# A minibinder on a loop and helix of ribulose-phosphate 3-epimerase

The surface of ribulose-phosphate 3-epimerase covered by this binder centered on a loop running into a helix. The loop offered isoleucine side chains and exposed backbone, while the helix and its neighbors formed a largely nonpolar patch. A 75-residue minibinder lay across this site, meeting it with two helices and two strands. All structures and outcomes described here were predicted by a structural model and remain unverified by experiment.

Target sequence: MKVSLSILTADFANMESSLHDALEITDYVHMDIMDGEFVPNISIGPAFVKAIRKITDKPFDTHLMIMHPQNYIKQFVDAGSQYITFHVEADCDIKKTIDLIKSYGVKAGISIKPKTKVEDILEYLPLVDMVLVMSVEPGFGGQSFMMDSIDKVKALKELKEKNNYSYLINIDGGIKDSTAPLISPYVDLAVSGSYVCNAENPKERIDILHNL

Starting binder, the first lead: SLNLEEYRFKSALEIDEFALSLAEKYGLDPVAFIELAYFLMKAFKKNEKGEFEIGAEGAKTVEAVFERLKAKAAQ

In silico complex, binder last:
């Protein structure tokens, strides 16, 4: 199972050493973008993403938790994102936003909150390069993995295979050694933050996830 | 001083750009910029008007971080 490293939970007092080790072995870097409107918290913006681009060549899995993602696509393209994923629950035209991302030569993704069903996004599956399933409510740390997300990634895998779709199946929230085995047969990659970043040996934890 | 309590931002992304402008003006490297941006984002809070503002305590914390990062960049 591939890993998308979320860096927002990193210890900034030791960030460069901890981050350097994890960045060498992660498959993607997951950028959580929160605007204080779609979720009640704020995080980082395009300038932060651009700064991280200067210290790694790993592909960026940029996750927009933004109410109006259509207004910010160019900024995150210019910051160096390889995937730009936005929430279907945001206030935007979903198909036009997918087309906008793709118009820059960047891969487009959609994300769903815990309460949003796979049935609600069927029409977008042939159009996207990634589907991100939230296994926790977006915008908050320290939440437990929601078991209902397992059925969603199973359904997405079945739909992908039946229809020969090309999207990556990604999952975010509560991914660690006890939860990752429950979803590893069904996903292409998983977002891991505190499980990796707060460990004494981040490389060892990424290796555990890789072997699933 | 940065006079941070005088600032009102309309979006979180404006705070990010403000952090970048400081980093460019004072020659902060990417890691120093990342640290400054993180503390600014953490310290500014959305008010009842939907704008982002900082209190005196948060302003002192960010000023201390910024002075440390400036001093390091000057070495």
């Amino acid at each position: 199972m591939k890993v998308s490293l979320s860096i927002l939970t990193a210890d900034f007092a030791n960030m460069e050493s901890s981050l350097h080790d994890a960045l060498e072995i992660t498959d993607y870097v997951h950028m959580d973008i929160m605007d204080g409107e779609f979720v009640p918290n704020i995080s980082i913006g395009p300038a932060f993403v651009k700064a991280i681009r200067k210290i790694t060549d790993k592909p960026f899995d940029t996750h927009l938790m933004i109410m109006h993602p259509q207004n910010y696509i160019k900024q995150f393209v210019d910051a160096g994102s390889q995937y730009i994923t936005f929430h279907v629950e945001a206030d935007c035209d979903i198909k036009k936003t997918i087309d906008l991302i793709k118009s820059y030569g960047v891969k487009a993704g959609i994300s769903i909150k815990p309460k949003t069903k796979v049935e609600d996004i069927l029409e977008y599956l042939p159009l996207v390069d990634m589907v991100l399933v939230m296994s926790v409510e977006p915008g908050f740390g320290g939440q437990s993995f929601m078991m209902d997300s397992i059925d969603k990634v199973k359904a997405l895998k079945e739909l992908k295979e039946k229809n020969n779709y090309s999207y990556l199946i990604n999952i975010d929230g509560g991914i660690k050694d006890s939860t990752a085995p429950l979803i590893s047969p069904y996903v292409d990659l998983a977002v891991s933050g505190s499980y990796v970043c707060n460990a004494e040996n981040p490389k060892e934890r990424i290796d555990i996830l890789h072997n699933l | 001083s940065l006079n941070l309590e005088e600032y009102r931002f309309k979006s979180a992304l404006e705070i990010d750009e403000f952090a970048l402008s400081l980093a460019e003006k004072y020659g902060l490297d990417p890691v120093a910029f990342i640290e400054l941006a993180y503390f600014l984002m953490k310290a500014f809070k959305k008010n009842e008007k939907g704008e982002f503002e900082i209190g005196a305590e948060g302003a002192k914390t960010v000023e201390a971080v910024f002075e440390r990062l400036k001093a390091k960049a000057a070495q």

## 1. p.Leu13His

Leu13, in the binder's first helix, rested against target Tyr72. For the binder carrying p.Leu13His, predicted association was on par with the starting design, which remained the lead. His13 found no lasting partner, suggesting that the leucine contact contributed little.

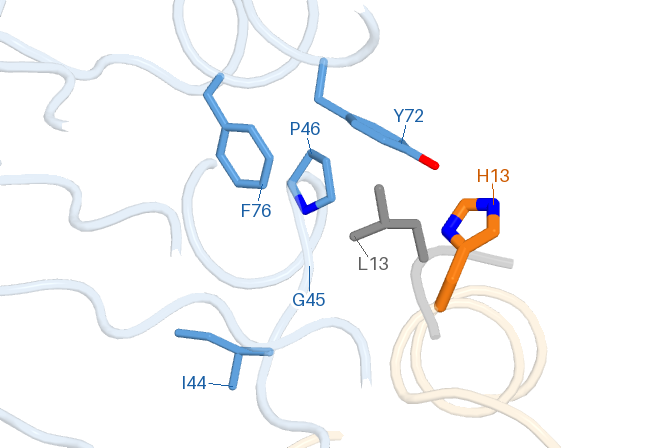
The p.Leu13His site near target Pro46 and Tyr72, with the old side chain in gray, the new one in orange and target residues in blue. Here and below, any dashes link polar atoms that lie close in one sampled model; a bond that most other predictions lack is treated as absent in the text.

## 2. p.Ala37Tyr

Ala37, in the binder's second helix, only grazed target Phe48. The predicted affinity of the p.Ala37Tyr variant rose far above that of the current lead, and the mutation was carried forward.

Tyr37 lay against target Ile44 and Phe48 and hydrogen-bonded to the Gly45 backbone. Binder Ile34 and Glu35 gained contacts with target Phe12 and Ala13, respectively. Meanwhile, binder Asp16 lost its bonds to the target backbone at Gly45 and Phe48, and binder Phe33 left Phe48. Tyrosine probably outweighed these losses by filling a nonpolar gap while delivering its hydroxyl to a backbone partner.

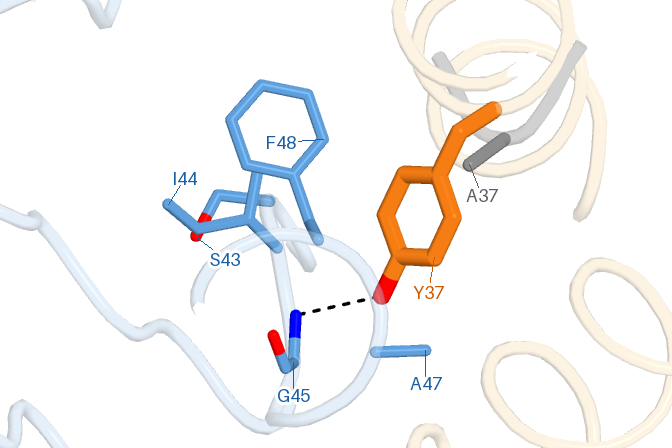
The p.Ala37Tyr site with target Ile44, Gly45 and Phe48.

## 3. p.Leu13Lys

Binder Leu13 now touched target Pro46 and Tyr72. With p.Leu13Lys in place, computed binding was about the same as for the current lead, and leucine was retained. Lys13 made no persistent contact, and binder Ile34 and Glu35 parted from target Phe12 and Ala13. These contacts appeared dispensable.

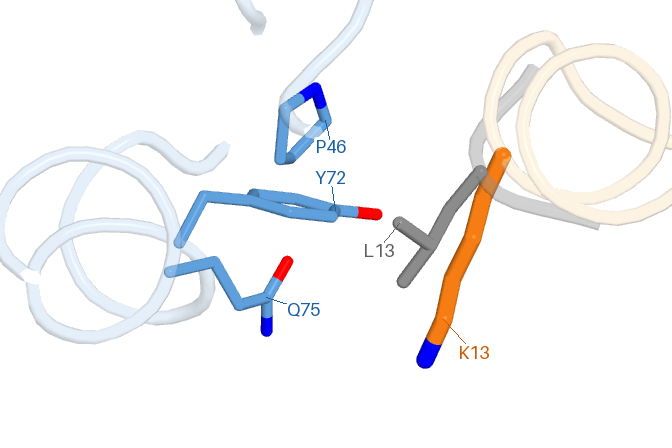
The p.Leu13Lys site with target Pro46, Tyr72 and Gln75.

## 4. p.Val31Glu

Val31, in the binder's second helix, leaned on target Glu16. The p.Val31Glu variant was predicted to bind much like the current lead and was not adopted. Glu31 hydrogen-bonded to target His20 instead, a gain perhaps offset by lost packing and the cost of partly desolvating a carboxylate.

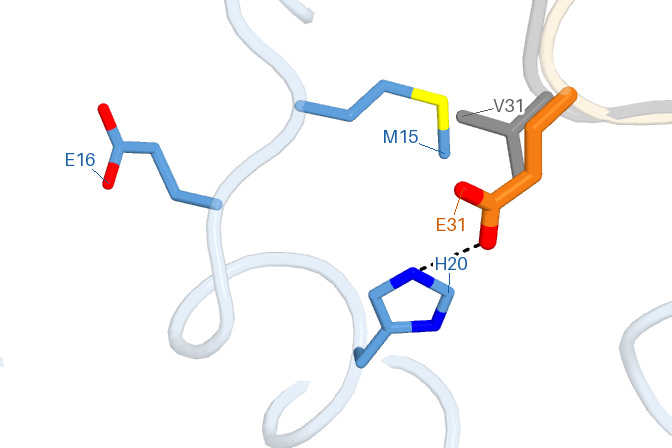
The p.Val31Glu site with target Glu16 and His20.

## 5. p.Asp16Glu

Asp16, in the binder's first helix, sat against target Gly45 and Ala47 and hydrogen-bonded to the Ala47 backbone. For the binder carrying p.Asp16Glu, modelled association was strongly disfavored relative to the current lead.

Glu16 bonded to the target backbone at Gly45, Ala47 and Phe48 and also touched Pro46. However, binder Tyr37 switched its hydrogen bond from target Gly45 to Ser43, and binder Leu13 and Leu20 lost target Tyr72 and Ala47, respectively. The extra methylene probably let glutamate satisfy itself at its neighbors' expense.

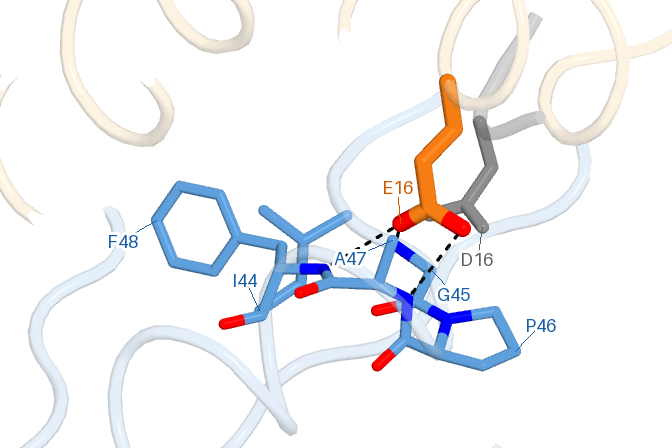
The p.Asp16Glu site with target Gly45, Pro46, Ala47 and Phe48.

## 6. p.Leu13Ile + p.Asp16Glu

This variant altered both binder Leu13, which touched target Pro46 and Tyr72, and binder Asp16, which met Gly45 and Ala47. Its predicted affinity sank far below that of the current lead.

Ile13 merely brushed Tyr72, and Glu16 made the same contacts as before. Again binder Tyr37 turned to target Ser43, and binder Leu20 left Ala47. Since p.Asp16Glu alone had produced a large decline, it was the likely cause, and isoleucine offered no evident rescue.

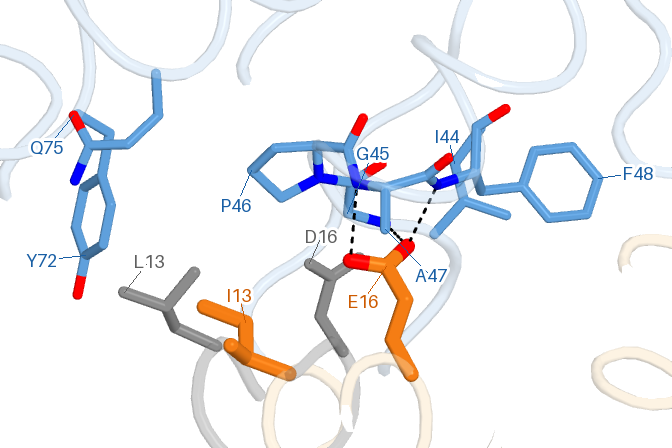
The p.Leu13Ile + p.Asp16Glu sites with target Gly45, Pro46, Ala47 and Tyr72.

## 7. p.Tyr37Phe

Binder Tyr37 contacted target Ile44 and Phe48 and bonded to the Gly45 backbone. With p.Tyr37Phe in place, binding was predicted to be much weaker than for the current lead.

Phe37 kept the nonpolar contacts and added target Ser43, but could not form the hydrogen bond. Binder Asp16 and Phe33 regained their interactions with target Phe48, without making up the difference. Because only the hydroxyl had been removed, the comparison pointed to its bond with Gly45 as a major contribution.

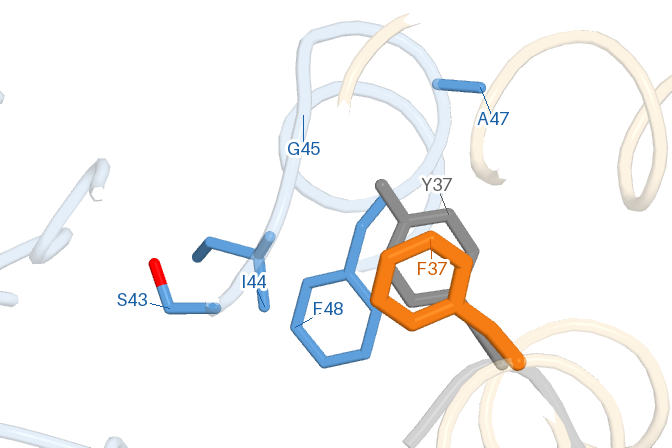
The p.Tyr37Phe site with target Ser43, Ile44, Gly45 and Phe48.

## 8. p.Tyr37Met

Here a flexible thioether replaced the binder phenol that engaged target Ile44, Gly45 and Phe48. The p.Tyr37Met variant was modelled as a far weaker binder than the current lead.

Met37 reached only Phe48. Binder Asp16 recovered its bond to target Gly45 and binder Pro30 met Ile55, while binder Glu35 lost Ala13. Hydrophobic bulk alone apparently could not substitute for a hydroxyl held on a rigid ring.

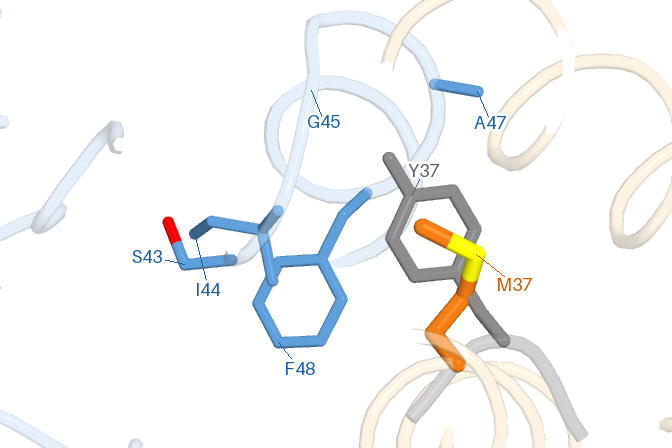
The p.Tyr37Met site with target Ile44, Gly45 and Phe48.

## 9. p.Ile34Met

Ile34, in the binder's second helix, nestled among target Phe12, Phe48, Ala51 and Ile52. For the binder carrying p.Ile34Met, predicted association was favored over the current lead, which it replaced.

Met34 kept Phe48, Ala51 and Ile52 but gave up Phe12, and binder Pro30 lost target Lys54. The contacts alone did not explain the gain. An unbranched, flexible chain may simply have settled into the patch with less strain.

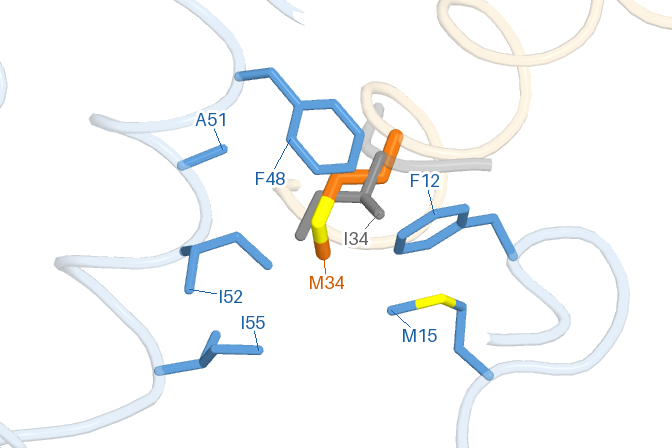
The p.Ile34Met site with target Phe12, Phe48, Ala51 and Ile52.

## 10. p.Met34Trp

Binder Met34 lay on target Phe48, Ala51 and Ile52. The computed affinity of the p.Met34Trp variant fell far below that of the current lead.

Trp34 retained Phe48 and Ile52, lost Ala51 and extended to target Ile7, Phe12 and Leu19. Binder Asp16 added a bond to the target's Gly45 backbone and a contact with Pro46. Despite its broader reach, the rigid indole was probably too bulky to sit comfortably.

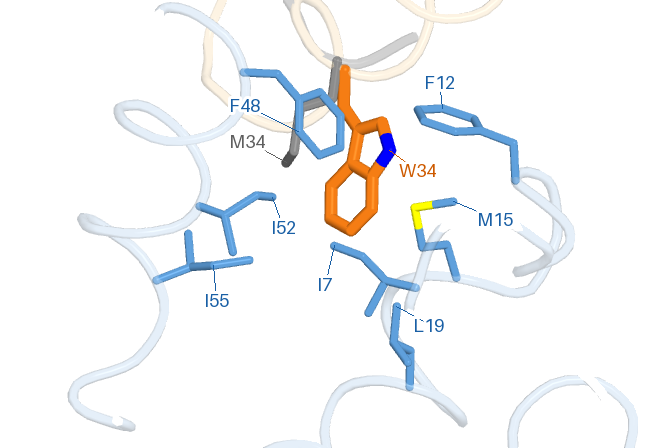
The p.Met34Trp site with target Ile7, Phe12, Leu19, Phe48 and Ile52.

## 11. p.Tyr37Phe + p.Lys46Arg

Binder Tyr37 engaged target Ile44, Gly45 and Phe48, while Lys46, in the binder's first strand, hydrogen-bonded to the backbone of target Gly36. With both mutations in place, expected binding was much weaker than for the current lead.

The complex could not be modelled reliably, leaving the new contacts unknown. Loss of the tyrosine hydroxyl could have accounted for the decline, so the effect of arginine remained unresolved.

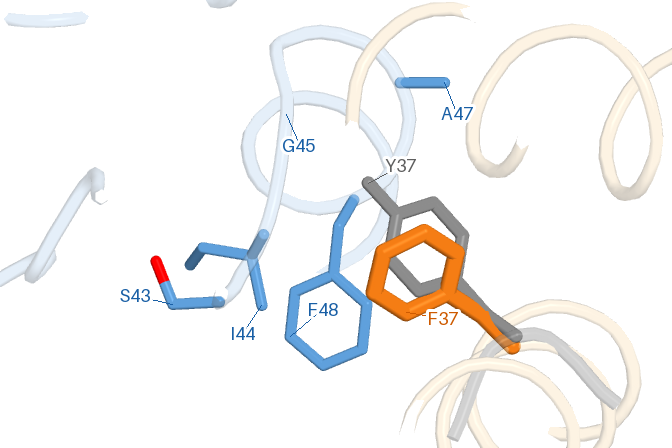
The p.Tyr37Phe site with target Ile44, Gly45 and Phe48.

## 12. p.Ala12Arg

Ala12, in the binder's first helix, faced and touched target Ile42. The p.Ala12Arg variant was predicted to be a far weaker binder than the current lead. Its placement on the target was too uncertain to interpret, although a long, charged side chain plausibly did not fit where a methyl group had sufficed.

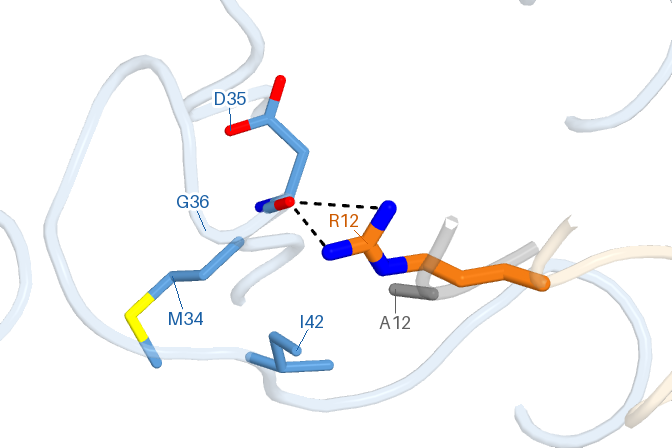
The p.Ala12Arg site with target Met34, Asp35, Gly36 and Ile42.

## 13. p.Phe52Ile

Phe52, in the binder's second strand, rested on target Ile42. For the binder carrying p.Phe52Ile, computed association was heavily disfavored relative to the current lead. Binder Ile52 still touched Ile42, so no lost partner explained the result. A smaller, branched side chain may have covered the loop less well than a flat ring.

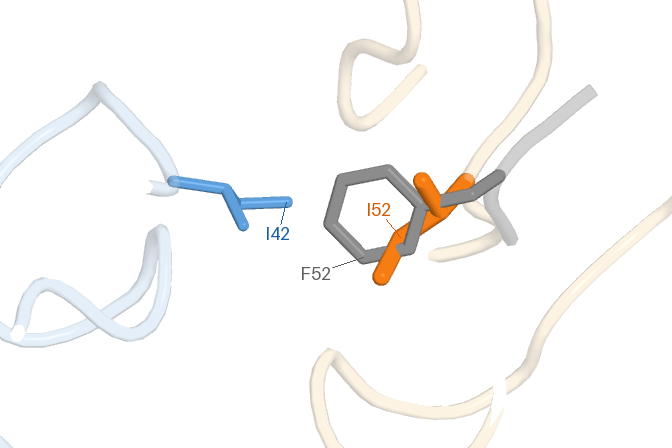
The p.Phe52Ile site with target Ile42.

## 14. p.Asp16Glu

In the lead containing Met34, binder Asp16 still touched target Gly45 and Ala47 and bonded to the latter's backbone. The predicted affinity of this p.Asp16Glu variant dropped far below that of the current lead.

Glu16 again bonded to the target backbone at Gly45, Ala47 and Phe48, binder Tyr37 shifted from Gly45 to Ser43, and binder Leu20 lost Ala47. New contacts from binder Pro30 to target Ala51 and Lys54 did not compensate. The recurrence supported the inference that glutamate disturbed the tyrosine's anchorage.

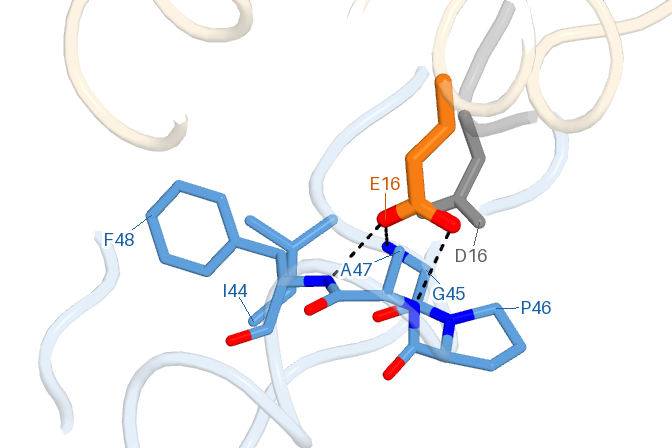
The p.Asp16Glu site with target Gly45, Ala47 and Phe48.

## 15. p.Glu17Gln + p.Phe52Trp

Glu17, in the binder's first helix, had no stable partner on the target, whereas binder Phe52 contacted Ile42. With p.Glu17Gln + p.Phe52Trp in place, predicted binding was stronger than for the current lead, and both mutations were kept.

Gln17 lightly brushed target Ala47, and Trp52 spanned target Gly36 as well as Ile42. Wider coverage of the loop by the indole was a plausible reason, but removing a negative charge could also have helped. Neither mutation was examined alone.

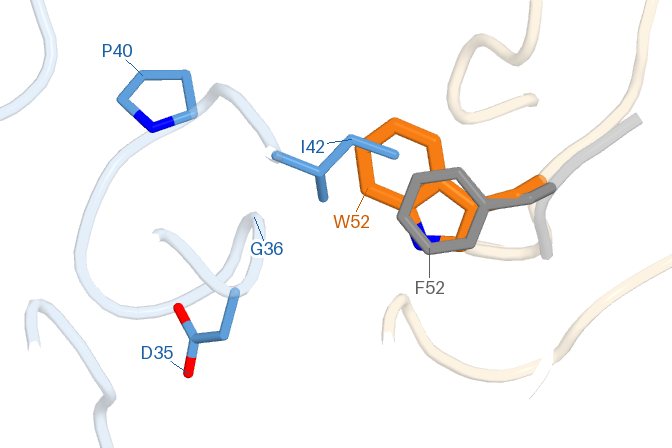
The p.Phe52Trp site with target Asp35, Gly36, Pro40 and Ile42.

## The final design and the target's preferences

The best design overall carried p.Glu17Gln + p.Ile34Met + p.Ala37Tyr + p.Phe52Trp. It was predicted to bind far better than the starting binder, through a confidently modelled interface.

Final sequence: SLNLEEYRFKSALEIDQFALSLAEKYGLDPVAFMELYYFLMKAFKKNEKGEWEIGAEGAKTVEAVFERLKAKAAQ

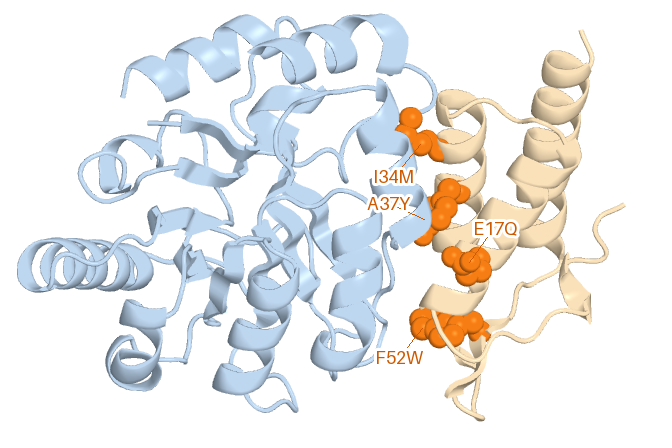
The whole final complex, with the target in pale blue, the binder in pale orange and side chains that differ from the start as orange spheres.

Above all, the predictions favored tyrosine at binder position 37, with its ring against target Ile44 and Phe48 and its hydroxyl at the Gly45 backbone. Beside it, they favored the short aspartate at position 16, bonded to target Ala47. Flexible methionine at binder position 34 suited the target's Phe48, Ala51 and Ile52 patch. Around target Ile42, they favored a small residue at binder position 12 and an aromatic one at 52, with tryptophan ranking best in the company of Gln17. Binder positions 13 and 31 tolerated the polar replacements tried, without benefit.

The predictions argued against alanine, phenylalanine or methionine at binder position 37, glutamate at 16, tryptophan at 34, arginine at 12 and isoleucine at 52. On this surface, additional contacts were a poor guide to predicted affinity, which seemed to depend more on side chains that fitted their space and left the tyrosine's hydrogen bond in place.